Interviewer: The target is a DUF1810 domain-containing protein: MDDPFDLERFVQAQAGAYDRALAELRAGEKRSHWMWFVFPQVAGLGSSTMAQRYAISGLSEARAYLAHPVLGPRLRACVDAILDIEGRSAHEVFGAPDDLKLRSSLTLFAQASDEPRFTAALARYFGGEEDPRTLARLRDA

The starting binder is a nanobody: QLQLVESGGGLVQAGGSMRLSCAASRNLKKYYTGWHRQAPGKQRELVAKIFDKSTNYADSVKGRFTISRDNTKNTVYLQMNSLKVEDTAVYYCAATDYSTATTYWGQGTQVTVSS

In silico complex, binder last:
Amino acid sequence: MDDPFDLERFVQAQAGAYDRALAELRAGEKRSHWMWFVFPQVAGLGSSTMAQRYAISGLSEARAYLAHPVLGPRLRACVDAILDIEGRSAHEVFGAPDDLKLRSSLTLFAQASDEPRFTAALARYFGGEEDPRTLARLRDA
Amino acid sequence: QLQLVESGGGLVQAGGSMRLSCAASRNLKKYYTGWHRQAPGKQRELVAKIFDKSTNYADSVKGRFTISRDNTKNTVYLQMNSLKVEDTAVYYCAATDYSTATTYWGQGTQVTVSS
Repeated sequence: MDDPFDLERFVQAQAGAYDRALAELRAGEKRSHWMWFVFPQVAGLGSSTMAQRYAISGLSEARAYLAHPVLGPRLRACVDAILDIEGRSAHEVFGAPDDLKLRSSLTLFAQASDEPRFTAALARYFGGEEDPRTLARLRDA
Repeated sequence: QLQLVESGGGLVQAGGSMRLSCAASRNLKKYYTGWHRQAPGKQRELVAKIFDKSTNYADSVKGRFTISRDNTKNTVYLQMNSLKVEDTAVYYCAATDYSTATTYWGQGTQVTVSS
């Protein structure tokens, strides 16, 4: 299968971490290190090696991610898991700065898809406010 | 299957106020809810939407209309103030399941604003 965006990097990163990530989200608290490759964000927002490795290049890659037979369902399950948490803020679930990475990632996928789960999560955790840095990067791309 | 029933529409003079209600047949927790309207000869347009505590309004109604939701009564409200003749339309309640993207619609309630 052709993989023009190398989405395989996410599949490999998630192979040892996805089940734990989903379990932590369902429990209402992130406890281990998986943010960069479970809730990826658009390129240009972070400078670390991890941020650059798991950066999404733009809307075409984000759409391919959502269409991916493994990654798409996993992202949707994680978003549905955080929507099922009651009475906790993004900061309480994710901590800093991962709460800000969540906003950036949800903004990216809300721009890549009409699926209401992404805008519902933005509404739930961020008052419906999208990440302006992500929007700026997507306009410039 | 979610059922939605609107009420509260009718005739009102310009500058007046009106409150619409939308009763749902079940809990709305997993639903994006809102109001749309369709004036004669126009396309249906979003008026306001609400999920959790986040609200969004069409520019034409900002500052005049307020959407709210009472989850204990499974009811969505639209408070319409400073009504204009241009607000004349059939108003529809909508609820979208955020996981399946399925949208359920009410039958609509007529709002007529006379000058």

Where do they meet?

Designer: On a mostly helical patch of the target that includes Leu83, Pro116, Thr119, Ala120 and Ala123, along with charged residues such as Glu86, Arg117 and Arg124. All three CDR loops of the binder reach it. Numbering runs sequentially along each chain, without an antibody scheme. Nothing here is measured: the structures and all effects on binding are a model's predictions.

Interviewer: Binder Tyr98, in CDR3, rests against target Leu83, Pro116 and Ala120, and its backbone hydrogen-bonds to that of Arg117. Where does Y98L stand relative to the starting design?

Designer: Far behind in predicted binding. The model cannot place the mutant reliably. Leucine is hydrophobic too, but probably lacks the ring's reach and flat face.

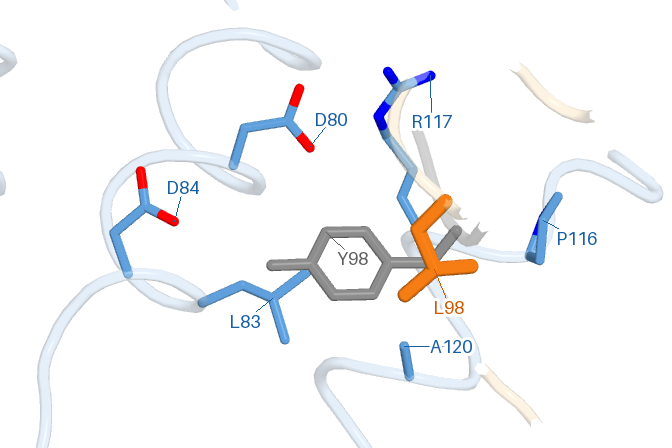
Y98L laid onto the starting pose, with the old side chain gray, the new one orange and target residues, including Leu83, Pro116 and Ala120, blue. Throughout, dashed lines are the polar contacts of just the one model drawn; the text follows the consensus of the predictions, so the two can differ.

Interviewer: Binder Ser54, in CDR2, touches target Ala123 and Gly127 and hydrogen-bonds to the glycine's backbone. Would S54V bind any differently?

Designer: Yes, more strongly, the model predicts. Valine gives up the hydrogen bond but keeps both neighbours and reaches target Gly128, so nonpolar packing may be worth more here. Elsewhere, binder Tyr32 gains contact with target Pro116 and a hydrogen bond to Thr119, while binder Phe51 loses target Ala123. This mutant becomes the parent, the best design so far and the basis for comparison.

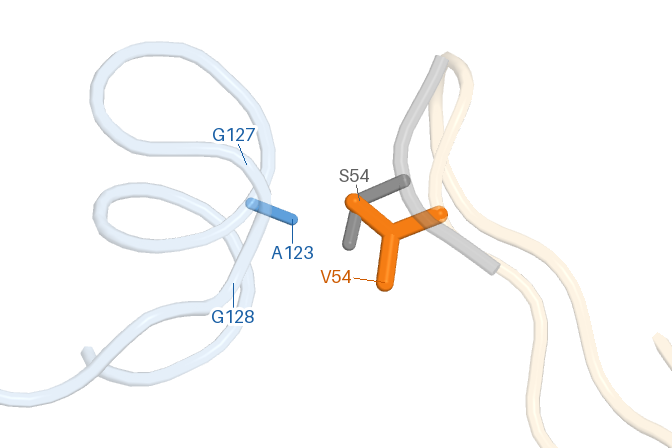
S54V beside target Ala123, Gly127 and Gly128.

Interviewer: Binder Phe51, in CDR2, now lies against target Leu83 and Ala120. How does F51D compare with the parent?

Designer: Its predicted affinity falls far short. No dependable pose emerges, plausibly because a short, charged side chain is costly to bury against nonpolar residues.

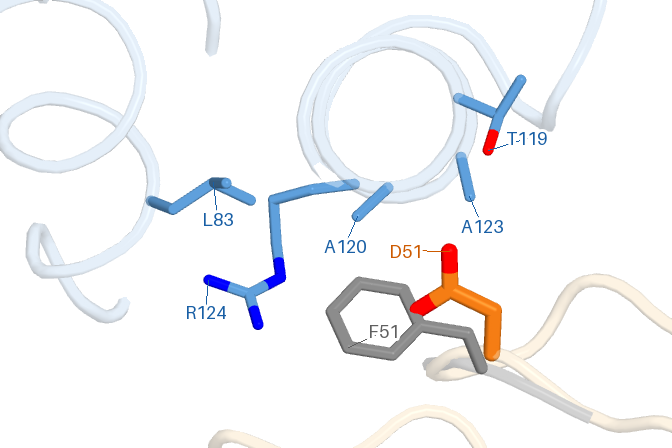
F51D laid onto the parent's pose near target Leu83, Ala120 and Ala123.

Interviewer: Next door, binder Asp52 touches target Arg124 and forms a salt bridge with it. Does D52E gain or lose affinity?

Designer: Neither; computed affinity is about the same, so aspartate stays. Glutamate still touches Arg124 without the salt bridge, and binder Phe51 regains target Ala123. That exact pairing seems dispensable.

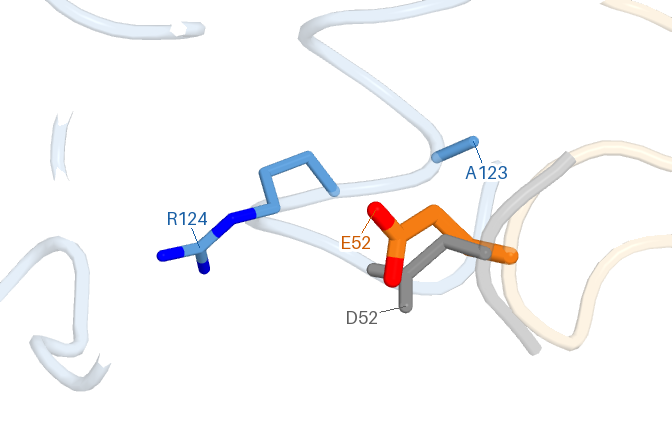
D52E beside target Ala123 and Arg124.

Interviewer: Binder Tyr98 contacts target Leu83, Pro116, Arg117 and Ala120 in this parent. Where does Y98D stand?

Designer: Far behind the parent in modelled binding, with no settled pose. Aspartate removes the ring and brings a charge to a largely nonpolar surface, and both probably hurt.

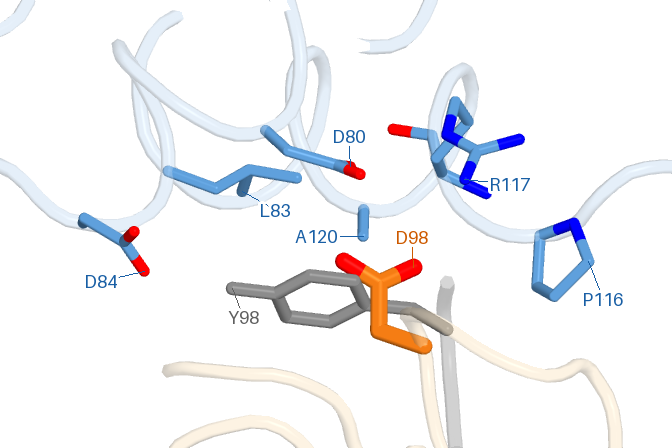
Y98D laid onto the parent's pose near target Leu83, Pro116, Arg117 and Ala120.

Interviewer: Binder Ala101, in CDR3, sits against target Pro116. Would A101E change binding?

Designer: Yes, it is predicted to bind far more weakly. The model finds no convincing placement. A larger, charged side chain may fit poorly where a methyl group meets the proline.

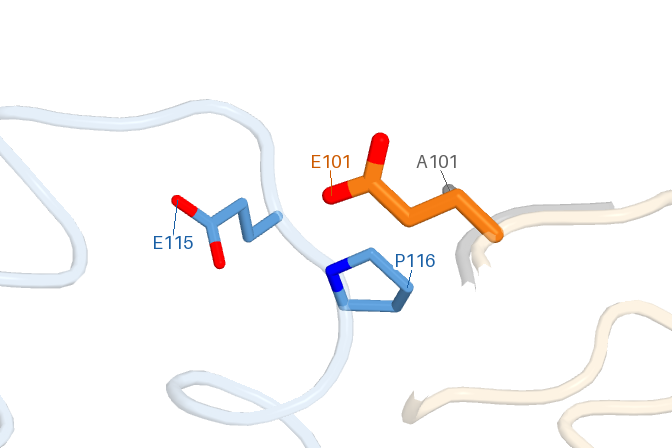
A101E beside target Glu115 and Pro116.

Interviewer: Y98R replaces the binder ring lying over target Leu83, Pro116 and Ala120 with arginine. How does it compare?

Designer: It falls far short of the parent's predicted affinity, and its pose is uncertain. Arginine has length, but a flexible, charged chain is apparently no substitute for the ring.

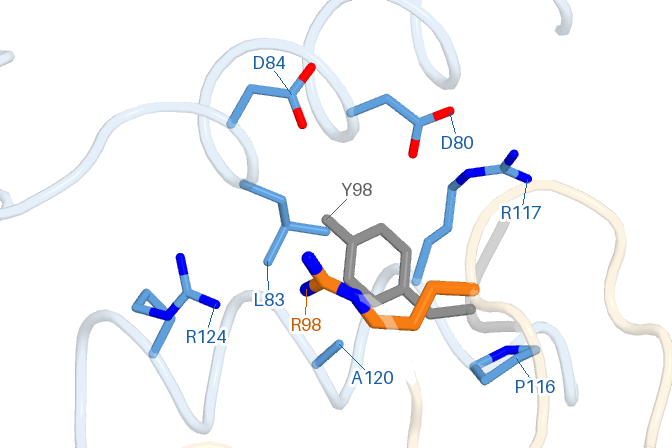
Y98R laid onto the parent's pose near target Asp80, Leu83, Asp84 and Pro116.

Interviewer: Binder Tyr32, in CDR1, touches target Pro116, Thr119 and Ala120, hydrogen-bonding to the threonine's backbone and side chain. Does Y32F gain or lose affinity?

Designer: It gains predicted affinity and becomes the parent, keeping S54V. Phenylalanine covers the same residues without the hydrogen bonds. Perhaps those bonds do not repay the cost of taking the hydroxyl out of water.

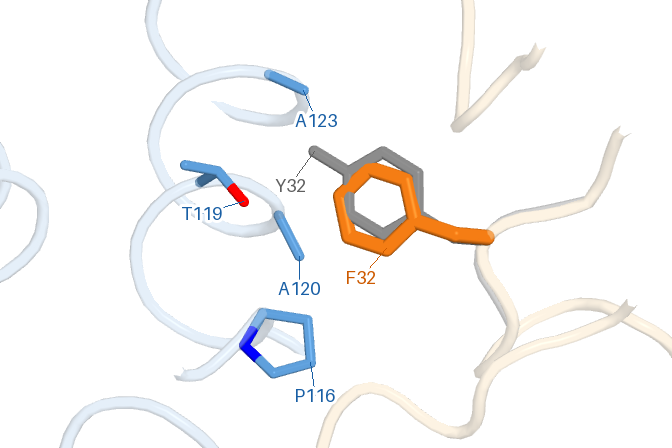
Y32F beside target Pro116, Thr119, Ala120 and Ala123.

Interviewer: Binder Thr55, in CDR2, makes no lasting contact with the target. Where does T55P stand?

Designer: Level with the parent in the prediction, so it is not kept. Proline also stays clear of the target, and the loop seems to tolerate its rigidity.

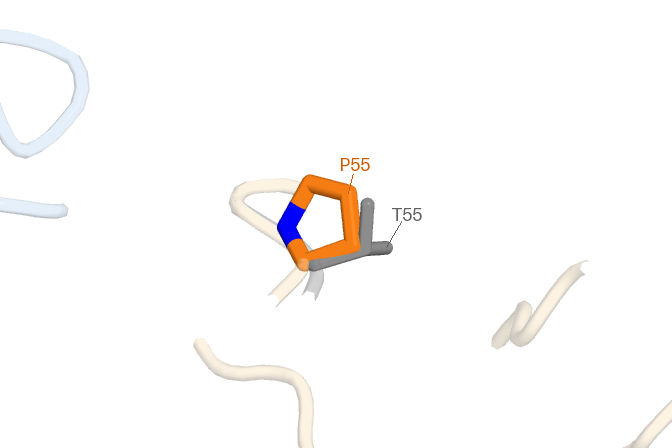
T55P, with no target residue close enough to draw.

Interviewer: Y98H puts a different aromatic ring where binder Tyr98 meets target Leu83, Pro116 and Ala120. Would it bind any differently?

Designer: Yes, far more weakly, according to the model, which gives no trustworthy pose. Histidine is smaller and more polar, suggesting that aromatic character alone is insufficient.

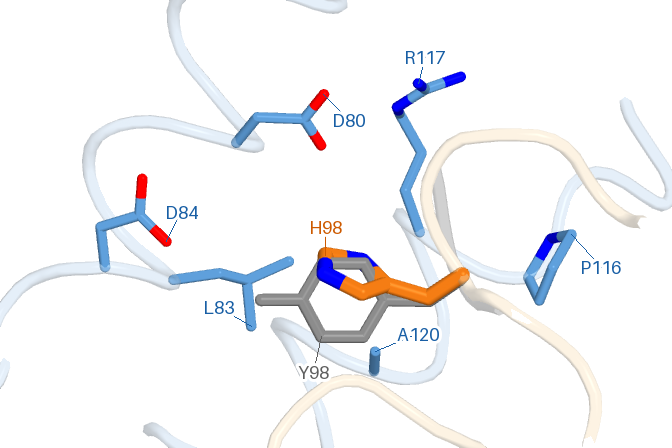
Y98H laid onto the parent's pose near target Leu83, Pro116 and Ala120.

Interviewer: Binder Ala101 still touches target Pro116. How does A101E compare now that the parent carries Y32F?

Designer: It falls short in predicted affinity. This time there is a pose to read: the glutamate touches target Pro116 and Glu115, bringing negative charges together. That repulsion could contribute to the loss in both backgrounds.

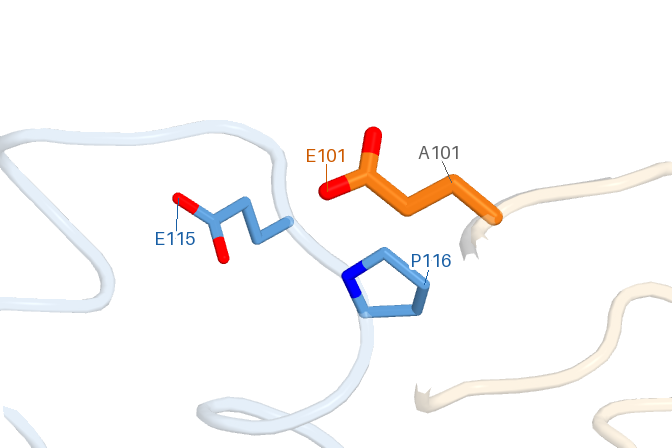
A101E near target Glu115 and Pro116.

Interviewer: Binder Asp97, in CDR3, only grazes target Pro116. Tell me whether D97H gains or loses affinity.

Designer: It gains, by the model's estimate, and joins S54V+Y32F in the parent. Histidine also just brushes Pro116, so the contacts do not explain the gain.

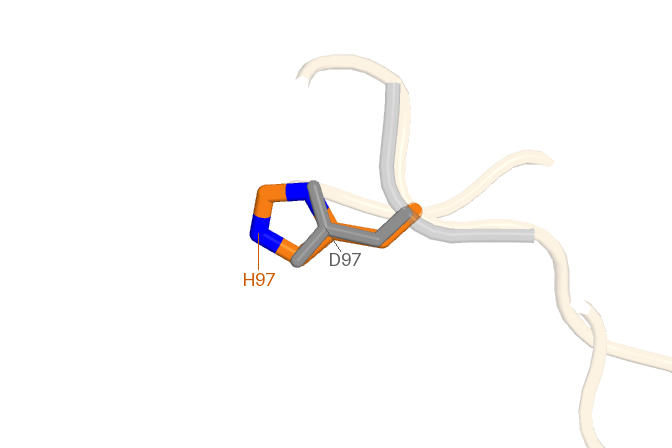
D97H, with no target residue near enough to show.

Interviewer: Binder Phe32 covers target Pro116, Thr119 and Ala120. Where does F32Q stand?

Designer: Far behind the parent in computed binding. Glutamine only skims Pro116 and Thr119 and loses Ala120. Taken with Y32F, this suggests the position depends on the ring's packing more than on polar groups.

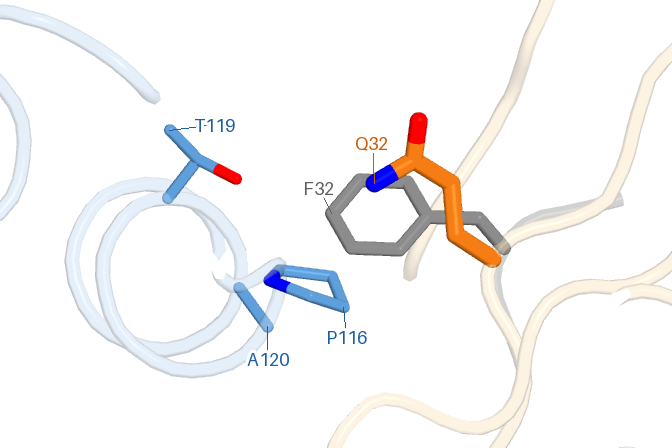
F32Q beside target Pro116, Thr119 and Ala120.

Interviewer: With His97 beside it, binder Tyr98 still lies on target Leu83, Pro116 and Ala120. Would Y98R bind any differently from this parent?

Designer: Yes, it is again expected to bind far more weakly, and again cannot be placed reliably. The new neighbour apparently does not relieve the need for tyrosine.

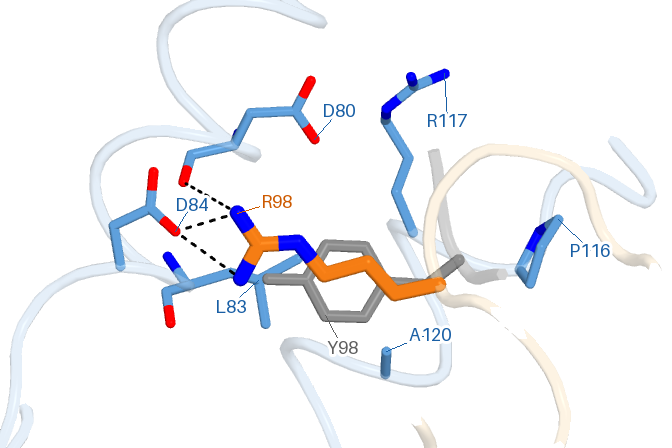
Y98R laid onto the parent's pose near target Leu83, Pro116, Arg117 and Ala120.

Interviewer: Binder Lys30, in CDR1, forms a salt bridge with target Asp84. How does K30R compare?

Designer: It closely matches the parent's predicted affinity, so lysine stays. Arginine makes the same bridge, which suggests either positive side chain serves.

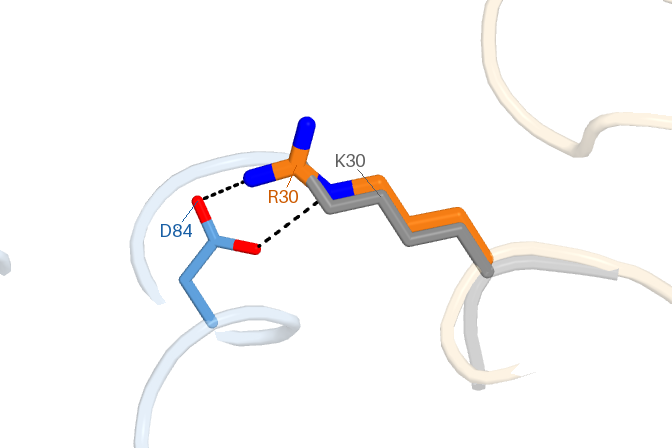
K30R beside target Asp84.

Interviewer: Binder Thr55 still has no steady partner on the target. Does T55A gain or lose affinity?

Designer: Neither; modelled affinity is essentially unchanged, and threonine stays. Alanine makes no stable contact either, and binder Phe51 loses touch with target Ala123 at no evident cost. As with proline, the side chain here seems to matter little.

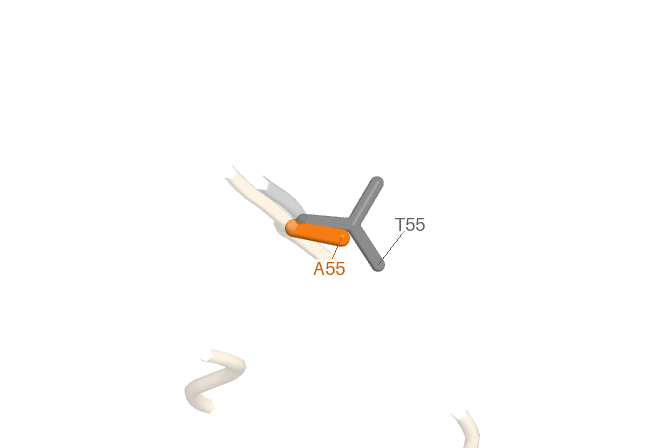
T55A, with no target residue close enough to draw.

Interviewer: In this parent, binder Asp52 touches target Arg124 without a salt bridge. Where does D52Q stand?

Designer: Behind the parent in predicted binding. Glutamine still touches Arg124, so the contacts alone do not account for it. Since the similarly sized glutamate is tolerated in an earlier parent, a negative charge near the arginine may help even without a defined bridge.

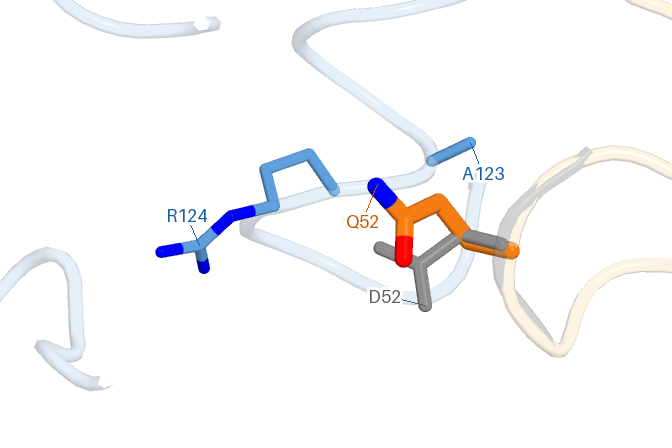
D52Q beside target Ala123 and Arg124.

Interviewer: Which design is best overall?

Designer: The one carrying Y32F+S54V+D97H. It is predicted to bind far better than the start, and the model is confident of its interface. Its sequence is: QLQLVESGGGLVQAGGSMRLSCAASRNLKKYFTGWHRQAPGKQRELVAKIFDKVTNYADSVKGRFTISRDNTKNTVYLQMNSLKVEDTAVYYCAATHYSTATTYWGQGTQVTVSS

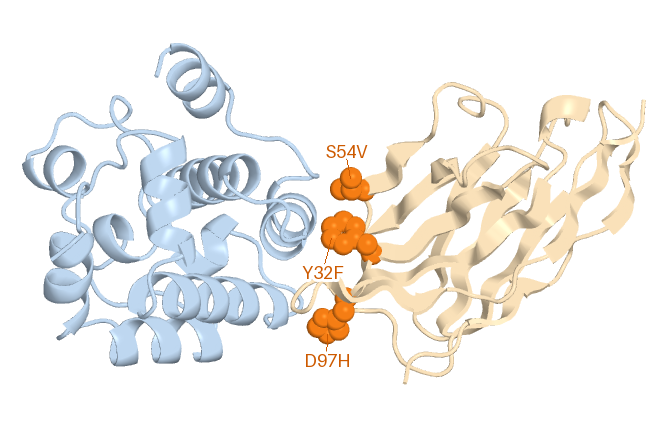
The whole final complex, with the target pale blue, the binder pale orange and the side chains changed by Y32F+S54V+D97H as orange spheres.

Interviewer: What does this target want from a binder?

Designer: The predictions favor aromatic rings over its nonpolar helical surface. Binder Tyr98 covers target Leu83, Pro116 and Ala120; binder Phe32 covers target Pro116, Thr119 and Ala120; and binder Phe51 meets target Ala120 and Ala123. Beside these, they favor compact nonpolar side chains, valine at binder position 54 and alanine at 101. They also prefer histidine to aspartate at 97, for reasons that remain unclear.

Around that core, the modelled charges are complementary. Binder Lys29 and Lys30 pair with target Glu86 and Asp84, respectively, and an acidic residue at binder position 52 suits target Arg124. Binder Ser99 hydrogen-bonds to target Asp80 and Arg117, though no mutant tests it or Lys29. Binder position 55 accepts either proline or alanine.

The predictions argue against replacing binder Tyr98 with a smaller or charged residue, trading the rings at 32 or 51 for polar side chains, neutralizing position 52, or placing an acid at 101 beside target Glu115.